The target is a methyltransferase from Streptomyces, possibly one domain of the full protein.

Target sequence: MDWSAWHDQYDAADSWMARRLRTVQAHVRAALSDAPAGGLKVINLCAGEGRDLLDVLAEHPRRGDVRARLVELDPRNTAVALERAGRAGLHQVEVVTDDASLIDHYEDMTPADLVLICGVFGNITDADIEHTIAACNQLCKTGGTVIWTRHRAEPDRVPLICEWFEGQGFEPLWLSAPDTGFGVGVHRFVGAPQPLRRSIRLFEFVGYDVLRQAVAAESLGPNDPTPHDQRAAPGI

Starting binder sequence: DEEVPVKSSFDPETKKLTVNVSDLVPDGYYLAVQATKKDGKPIRQRALVVTKDSIDEDGNVEVLFNVPDDDYTVTVKAVKKR

A model of the two together, with the target as the first chain:
């Protein structure tokens, strides 16, 4: 998939991706408003151009309290994120051009008040989704919030993702309805933070298209019709 | 194209970055700060505000640039706002 064309979908006013983005942004805004007084730490995995967080911070009353780290592999995306932060005057924002799956990038930002895992779960295996969720007790502060996204293409993994969070000391705060066509979830950590273990890889990036091809091949069993399926936007 | 090099100094022990902005119009620029390894790969990037209130009497902006201890170079450019 062309990364440039993928990101251009966020600019279309009523696209599936634009609606998902606005939903994420609304919950980022609420999480920052509801957070305790004082300094806040925010980490953003696979941040892309930073739209989820930086466009919210640009106008948020708590912007002066927020220290954020955005990790994104593509230097074209991190250049845009840096420009967004600079134009908004967000001097407590750090951008890291590297692999967001490497837990070491977050060591001095944990436990965090807000963890964004958006555009990630649709690009990794089910095993890595579960592994990443299990590691969130090393990232998130008690009372802190994780906001995540996942597409709902068959098989819809959103219910299972919610079960995994709840099994790891998170309680649900909000979940997008199935008829929206996307999964956005908001969970609050109510467990005890664990020390961050260095040198852990949270996930291996596979990519939405590769994962969808594997699903289609499974559905082509000897007695099954070919599912002609999802033109849905990938879950990056 | 709207980037201007600026004079800066970085103390890796204190993590204090000092950038001279005497030649810049306040509120017209932000500072793009990055630490890069010798292969050119950026490892940390940060944007700093240049406003009248952020400039000291010597024409400097001072901030902490908290990069990990490693072998890197810190560079600063002024980028014109649009």
């Amino acid at each position: 998939m062309d990364w440039s064309a993928w990101h251009d979908q966020y600019d279309a006013a009523d696209s599936w991706m634009a609606r998902r983005l606005r939903t994420v942004q609304a919950h980022v805004r609420a999480a920052l408003s509801d957070a305790p007084a004082g300094g806040l730490k925010v980490i953003n995995l696979c941040a892309g151009e930073g739209r989820d967080l930086l466009d919210v911070l640009a106008e948020h009353p708590r912007r002066g309290d927020v220290r954020a780290r955005l990790v994104e592999l593509d230097p074209r995306n991190t250049a845009v994120a840096l420009e967004r932060a600079g134009r908004a005057g967000l001097h407590q924002v750090e951008v890291v051009t590297d692999d967001a799956s490497l837990i070491d990038h977050y060591e001095d930002m944990t436990p965090a008040d807000l963890v964004l895992i958006c555009g990630v779960f649709g690009n990794i295996t089910d095993a890595d989704i579960e592994h990443t969720i299990a590691a969130c007790n090393q990232l998130c502060k008690t009372g802190g919030t994780v906001i995540w996204t996942r597409h709902r293409a068959e098989p819809d993994r959103v219910p299972l993702i919610c079960e995994w969070f709840e099994g790891q000391g998170f309680e649900p705060l909000w979940l997008s309805a199935p008829d929206t066509g996307f999964g956005v979830g908001v969970h609050r950590f109510v467990g005890a933070p664990q020390p961050l273990r260095r040198s852990i890889r949270l996930f291996e990036f596979v990519g939405y298209d590769v994962l969808r091809q594997a699903v289609a091949a499974e559905s082509l069993g000897p007695n099954d019709p070919t599912p002609h399926d999802q033109r849905a936007a990938p879950g990056i | 194209d709207e980037e201007v090099p600026v004079k800066s100094s970085f103390d890796p022990e204190t993590k204090k970055l000092t950038v001279n902005v005497s030649d810049l119009v306040p509120d017209g620029y932000y500072l793009a700060v990055q630490a890069t390894k010798k292969d050119g790969k950026p490892i940390r990037q940060r944007a700093l505000v240049v406003t009248k209130d952020s400039i000291d009497e010597d024409g400097n902006v001072e901030v902490l640039f908290n990069v990990p201890d490693d072998d890197y170079t810190v560079t600063v450019k002024a980028v014109k706002k649009r």

Every structure and every change in binding described here is computed, from a model's judgment of predicted interfaces, and none is measured.

Is it correct to say that the Q45K, A47N variant outperforms the parent, here the starting binder, in binding the target?

Prediction: Incorrect; it underperforms, by a plain margin. Both replacements sit on the binder's strand 4. In the parent, Q45 lies against the target's L82 and V95, shares a backbone-backbone H-bond with V95 and also H-bonds to T97, while A47 rests on the target's A85. With K45 and N47 the model finds no pose it can trust. A likely reason is that a charged lysine suits the nonpolar L82 and V95 poorly, but the step can't separate the two replacements. The parent stays as it was.

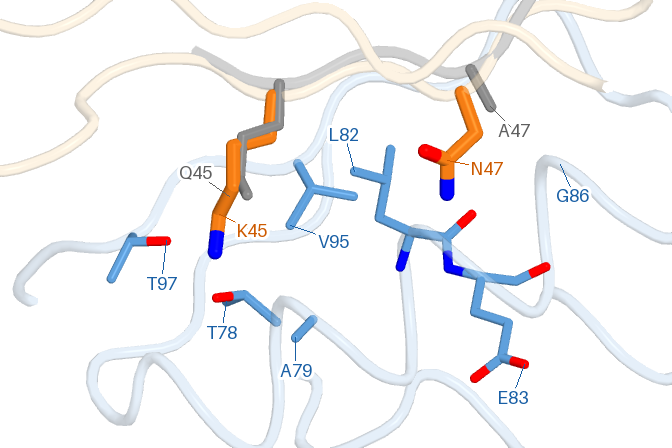
Q45K and A47N laid onto the earlier design's pose, with old side chains in gray, new ones in orange and the target's T78, A79, L82, E83, G86, V95 and T97 in blue. Dashes in these pictures mark polar contacts in a single prediction; the description keeps to bonds found in a majority of the models.

Does the triple replacement Y30K, P42M, I43V reduce the binder's affinity for the target?

Prediction: Yes, it reduces it, and by a large amount. Y30, on the binder's strand 3, packs against the target's G86 in the parent. P42 and I43, on strand 4, make only slight contact with T97 and V96. None of these contacts can be read reliably in the variant, because its predicted pose is uncertain. Lysine at 30 gives up an aromatic ring and places a positive charge near the target's R87, which may contribute. The three replacements are not tested apart, and the parent is unchanged.

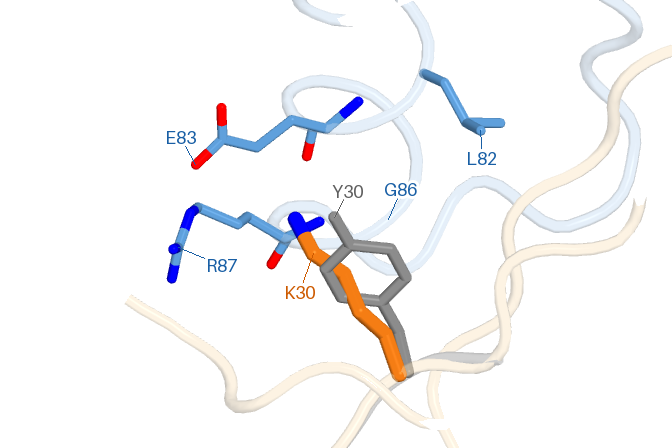
Y30K laid onto the earlier design's pose, with the target's L82, E83, G86 and R87.

Any binding penalty from R44K together with A47N?

Prediction: Yes, a penalty, and a large one. In the parent, the binder's R44 packs on the target's V96 and sits close to R69, a residue of like charge; A47 again rests on A85. The variant yields no dependable placement for either new side chain. R44K keeps the positive charge, so charge alone can't account for the drop. Asparagine is larger and more polar than alanine, which may suit the spot beside A85 badly, though the pair is only seen together. The starting binder remains the parent.

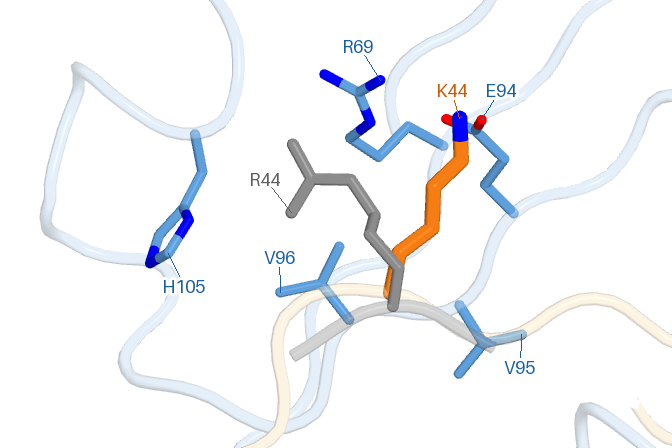
R44K laid onto the earlier design's pose, with the target's R69, E94, V95, V96 and H105.

True or false: relative to the parent, K81L would favor binding to the target.

Prediction: False; binding would be essentially unaffected. K81 lies in a loop near the binder's C-terminal end and only grazes the target's G86 and R87. L81 packs more fully on R87, and the binder's A47 gains contact with L82. Those additions look helpful, yet the predicted binding barely moves, and the contacts don't explain why. K81 is kept.

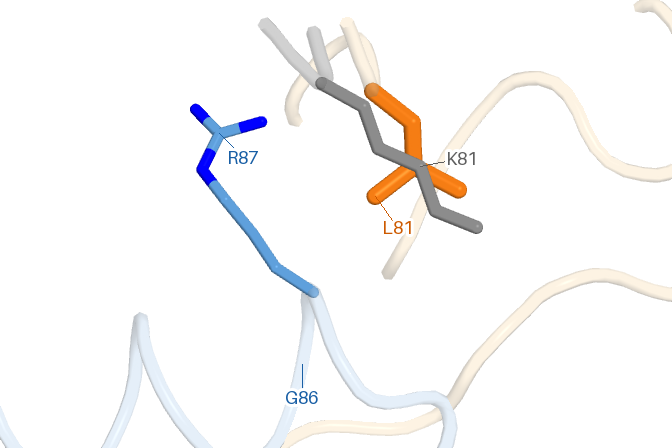
K81L, with the target's G86 and R87.

True or false: compared with the parent, Y30F with A32K changes binding to the target very little.

Prediction: False; binding improves plainly. Both positions are on the binder's strand 3. Y30 packs on the target's G86, whereas F30 reaches E83, G86 and R87. A32 touches L82 only lightly, whereas K32 packs on it. Lysine's longer side chain probably helps it cover L82, but the gain belongs to the pair, since neither replacement is tried alone here. Both are carried forward, so the parent now has F30 and K32.

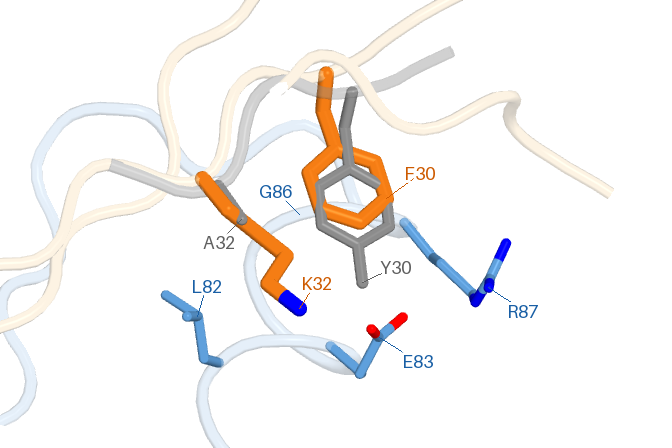
Y30F and A32K, with the target's L82, E83, G86 and R87.

Is it correct to say that the K32L, A47D, R82K variant outperforms the parent in binding the target?

Prediction: Incorrect; it underperforms by a large margin. In the parent, K32 packs on the target's L82, A47 packs on A85, and R82, in the C-terminal loop, sits near the like-charged R87. The variant's interface is too uncertain to assign new contacts. R82K preserves charge, while A47D puts a larger, charged side chain where a small nonpolar one had been, a plausible source of trouble. No single replacement can be blamed, and the parent keeps K32, A47 and R82.

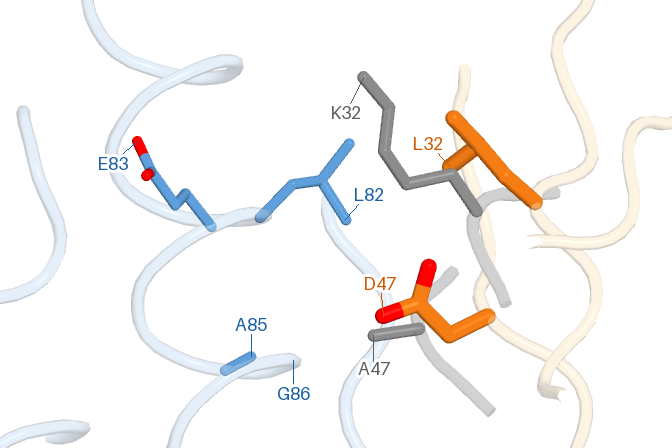
K32L and A47D, with the target's L82, E83, A85 and G86.

Does Q45M reduce the binder's affinity for the target?

Prediction: No, it raises it, by a plain margin. Q45 packs on the target's L82 and pairs with V95 through the backbone. M45 keeps that backbone pairing and packs on T78, L82 and V95. Nearby, the binder's K41 gains packing on T97, and P42 gains a backbone H-bond to T97. Methionine's nonpolar side chain is probably a better match than glutamine for L82 and V95. As the only replacement in this step, it earns the credit, and M45 joins the parent.

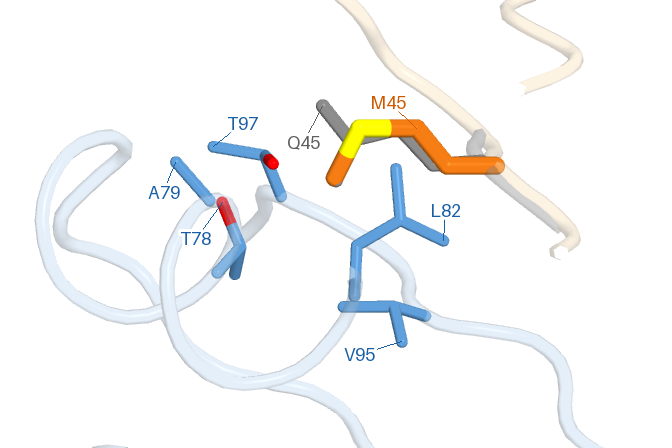
Q45M, with the target's T78, A79, L82, V95 and T97.

Any binding penalty from F30Y together with M45K?

Prediction: Yes, a penalty, and a large one. F30 packs on the target's G86 and R87 in the parent; M45 packs on T78, L82 and V95 and holds the backbone pairing with V95. The variant has no pose firm enough to show what replaces them. Lysine at 45 exchanges a nonpolar side chain for a charged one beside L82 and V95, a likely mismatch. The effect of tyrosine is hidden by the pairing. F30 and M45 stay.

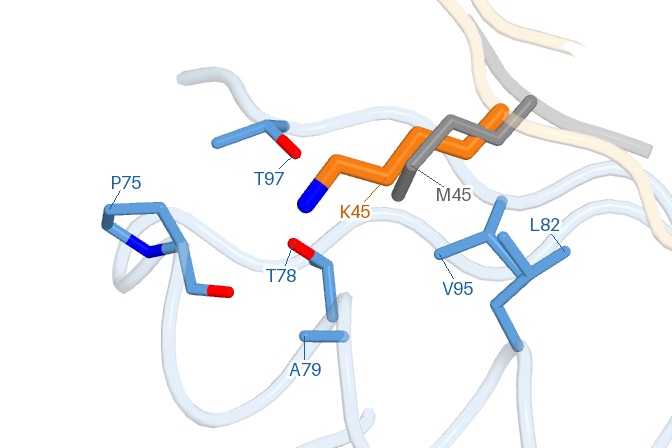
M45K laid onto the earlier design's pose, with the target's P75, T78, A79, L82, V95 and T97.

True or false: relative to the parent, N66H would favor binding to the target.

Prediction: False; it would plainly disfavor binding. Residue 66 is in a binder loop and makes only slight contact with the target's E94, whether it is asparagine or histidine. Elsewhere, the binder's R44 gains packing on E94 while K41 loses its packing on T97. With one contact gained and one lost, the contacts give no clear reason for the decline. The parent retains N66.

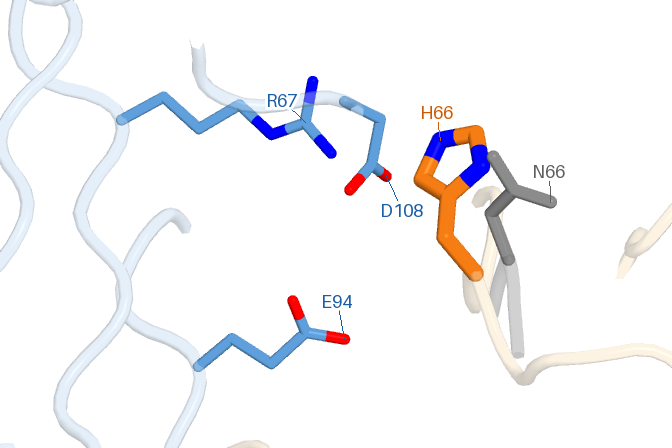
N66H, with the target's R67, E94 and D108.

True or false: compared with the parent, A47L changes binding to the target very little.

Prediction: False; binding deteriorates greatly. A47 packs on the target's A85 from strand 4. With leucine there, the model no longer settles on a credible interface. Leucine is nonpolar, like alanine, so polarity isn't the issue; its greater bulk is the likelier one. This replacement is made alone, so the loss is its own. A47 remains in the parent.

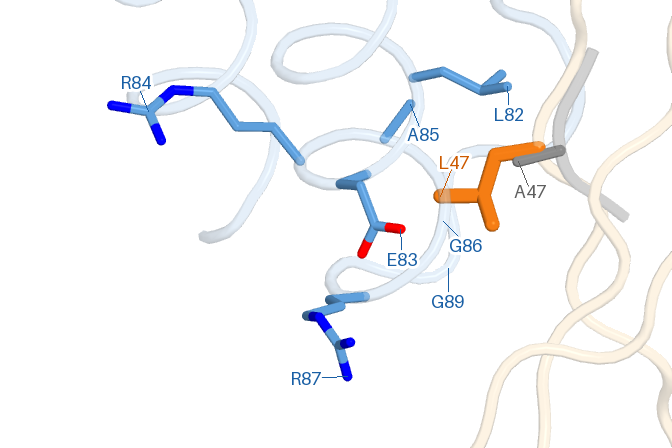
A47L laid onto the earlier design's pose, with the target's L82, E83, R84, A85, G86, R87 and G89.

Is it correct to say that the F30Y variant outperforms the parent in binding the target?

Prediction: Correct; it outperforms the parent by a plain margin. F30 packs on the target's G86 and R87, while Y30 packs on G86 alone. The binder's P42 gains packing on D98 and H105, and I43 gains packing on T97. Against that, K32 loses a salt bridge with E83, K41 loses packing on T97, and P42 loses its backbone H-bond to T97. This mixed exchange doesn't account for the improvement. The parent now carries Y30, alongside K32 and M45.

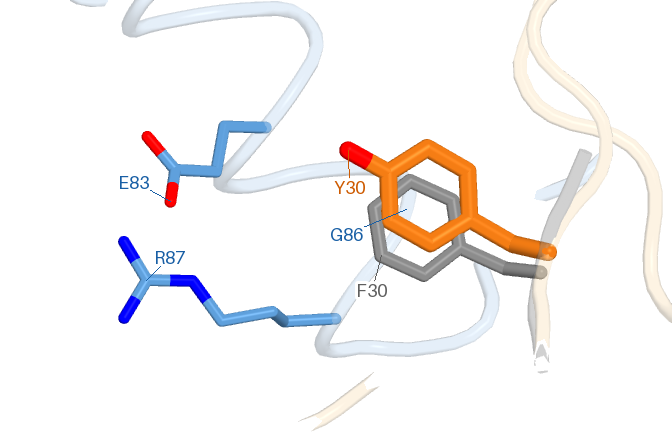
F30Y, with the target's E83, G86 and R87.

Does K81I reduce the binder's affinity for the target?

Prediction: Yes, it reduces it, by a large amount. K81 only brushes the target's G86, and the variant offers no reliable pose from which to read a new contact. Loss of the positive charge isn't a sufficient explanation, because K81L, tried on an earlier parent, was nearly neutral. So slight a contact doesn't explain so large a drop. K81 stays.

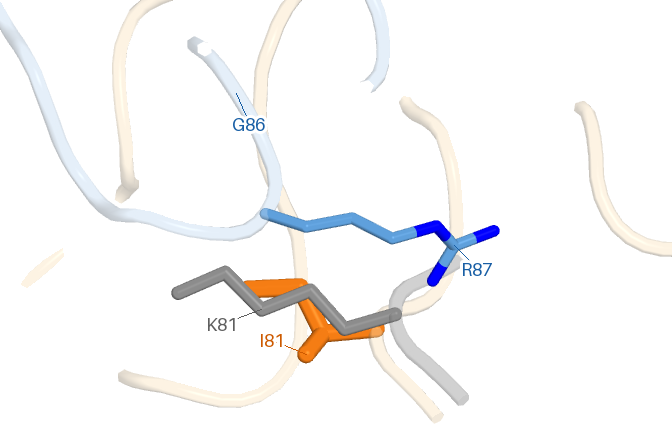
K81I, with the target's G86 and R87.

Any binding penalty from P42T, V49P and S54T together?

Prediction: None; it's a bonus, of plain size. P42 packs on the target's D98 and H105; T42 packs on D98 and also H-bonds to it. In a loop, V49 packs on G89 and H91, while P49 packs on H91 only. Residue 54, also in a loop, has no steady target contact before or after. The binder's A47 gains a backbone H-bond to H91, and I43 loses packing on T97. Threonine's polar hydroxyl probably suits charged D98 better than proline does, but the credit is shared. All three replacements enter the parent.

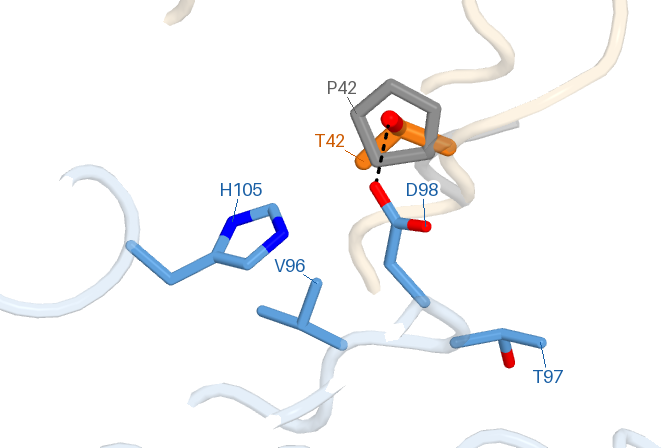
P42T, with the target's V96, T97, D98 and H105.

True or false: relative to the parent, M45L, L48H and K81Q together would favor binding to the target.

Prediction: False; they would strongly disfavor it. M45 packs on the target's T78, L82 and V95 and pairs with V95 through the backbone. L48, also on strand 4, only skims H91, and K81 only skims G86 and R87. The variant's pose is too doubtful to show their successors' contacts. M45L stays nonpolar, so loss of polarity match at 45 is not an obvious cause, and the step doesn't reveal which replacement does the harm. The parent is unchanged.

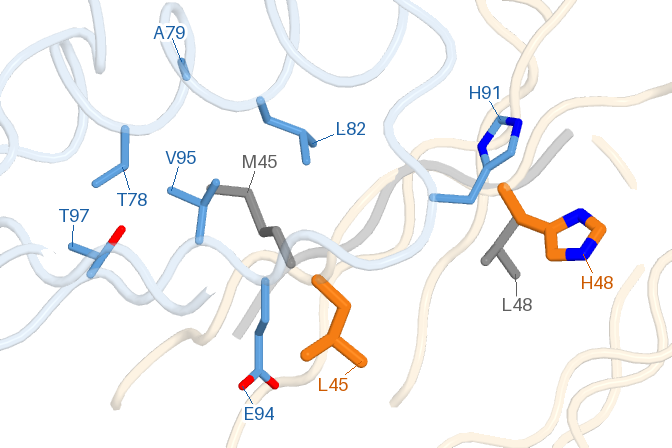
M45L and L48H laid onto the earlier design's pose, with the target's T78, A79, L82, H91, E94, V95 and T97.

True or false: compared with the parent, D53E changes binding to the target very little.

Prediction: True. Residue 53 sits in a binder loop with no steady target contact, as aspartate or as glutamate. The replacement also keeps the negative charge, so a near-neutral result is unsurprising. D53 is retained.

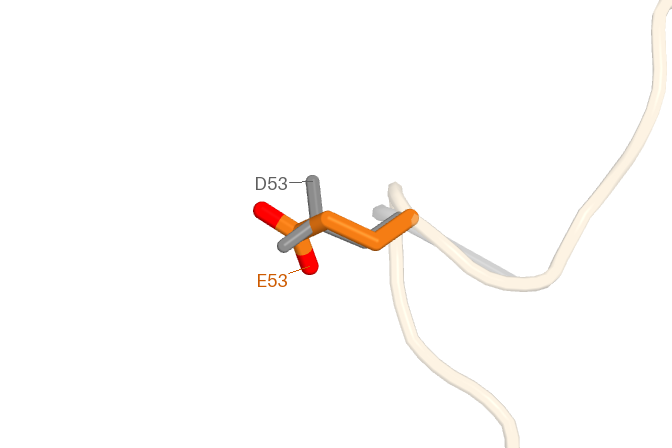
D53E, with no target residue close enough to be drawn.

The overall best design is therefore the parent from the P42T, V49P, S54T step, which also carries A32K and Q45M and has Y30 as at the start. It is predicted to bind far better than the starting binder.

Final binder sequence: DEEVPVKSSFDPETKKLTVNVSDLVPDGYYLKVQATKKDGKTIRMRALPVTKDTIDEDGNVEVLFNVPDDDYTVTVKAVKKR

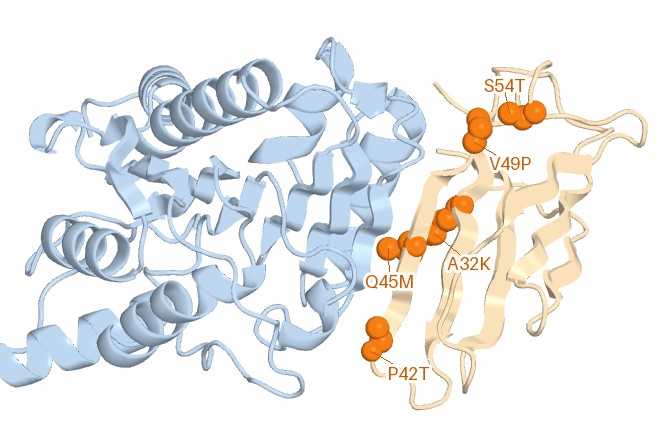
The whole final complex, with the target in pale blue, the binder in pale orange and the side chains that differ from the start as orange spheres.

What does this target want from a binder? The predictions favor a strand 4 that pairs with the target's V95 and T97 through the backbone, at binder positions 45 and 43. Position 45 wants a nonpolar side chain, with methionine the best supported, over T78, L82 and V95; lysine there appears only in losing pairs. Position 47 wants alanine: leucine fails alone, and asparagine and aspartate fail in company, so added bulk is best avoided.

Around this core, charge and polarity matter. R44 forms a salt bridge with the target's E94, and R46 H-bonds to the backbone of H91, so both are sensible to keep, though R44 is tested only alongside A47N and R46 not at all. D1 forms a salt bridge with R87. Threonine at 42 suits D98, and proline at 49 packs on H91, but their benefit is known only as part of a group. On strand 3, an aromatic residue at 30 is favored beside G86, with tyrosine ahead of phenylalanine once M45 is present. Lysine at 32 covers L82, with its separate contribution unproven.

Light contact doesn't make a position free to change: N66H is predicted to hurt, and K81 tolerates leucine in one background yet not isoleucine in another.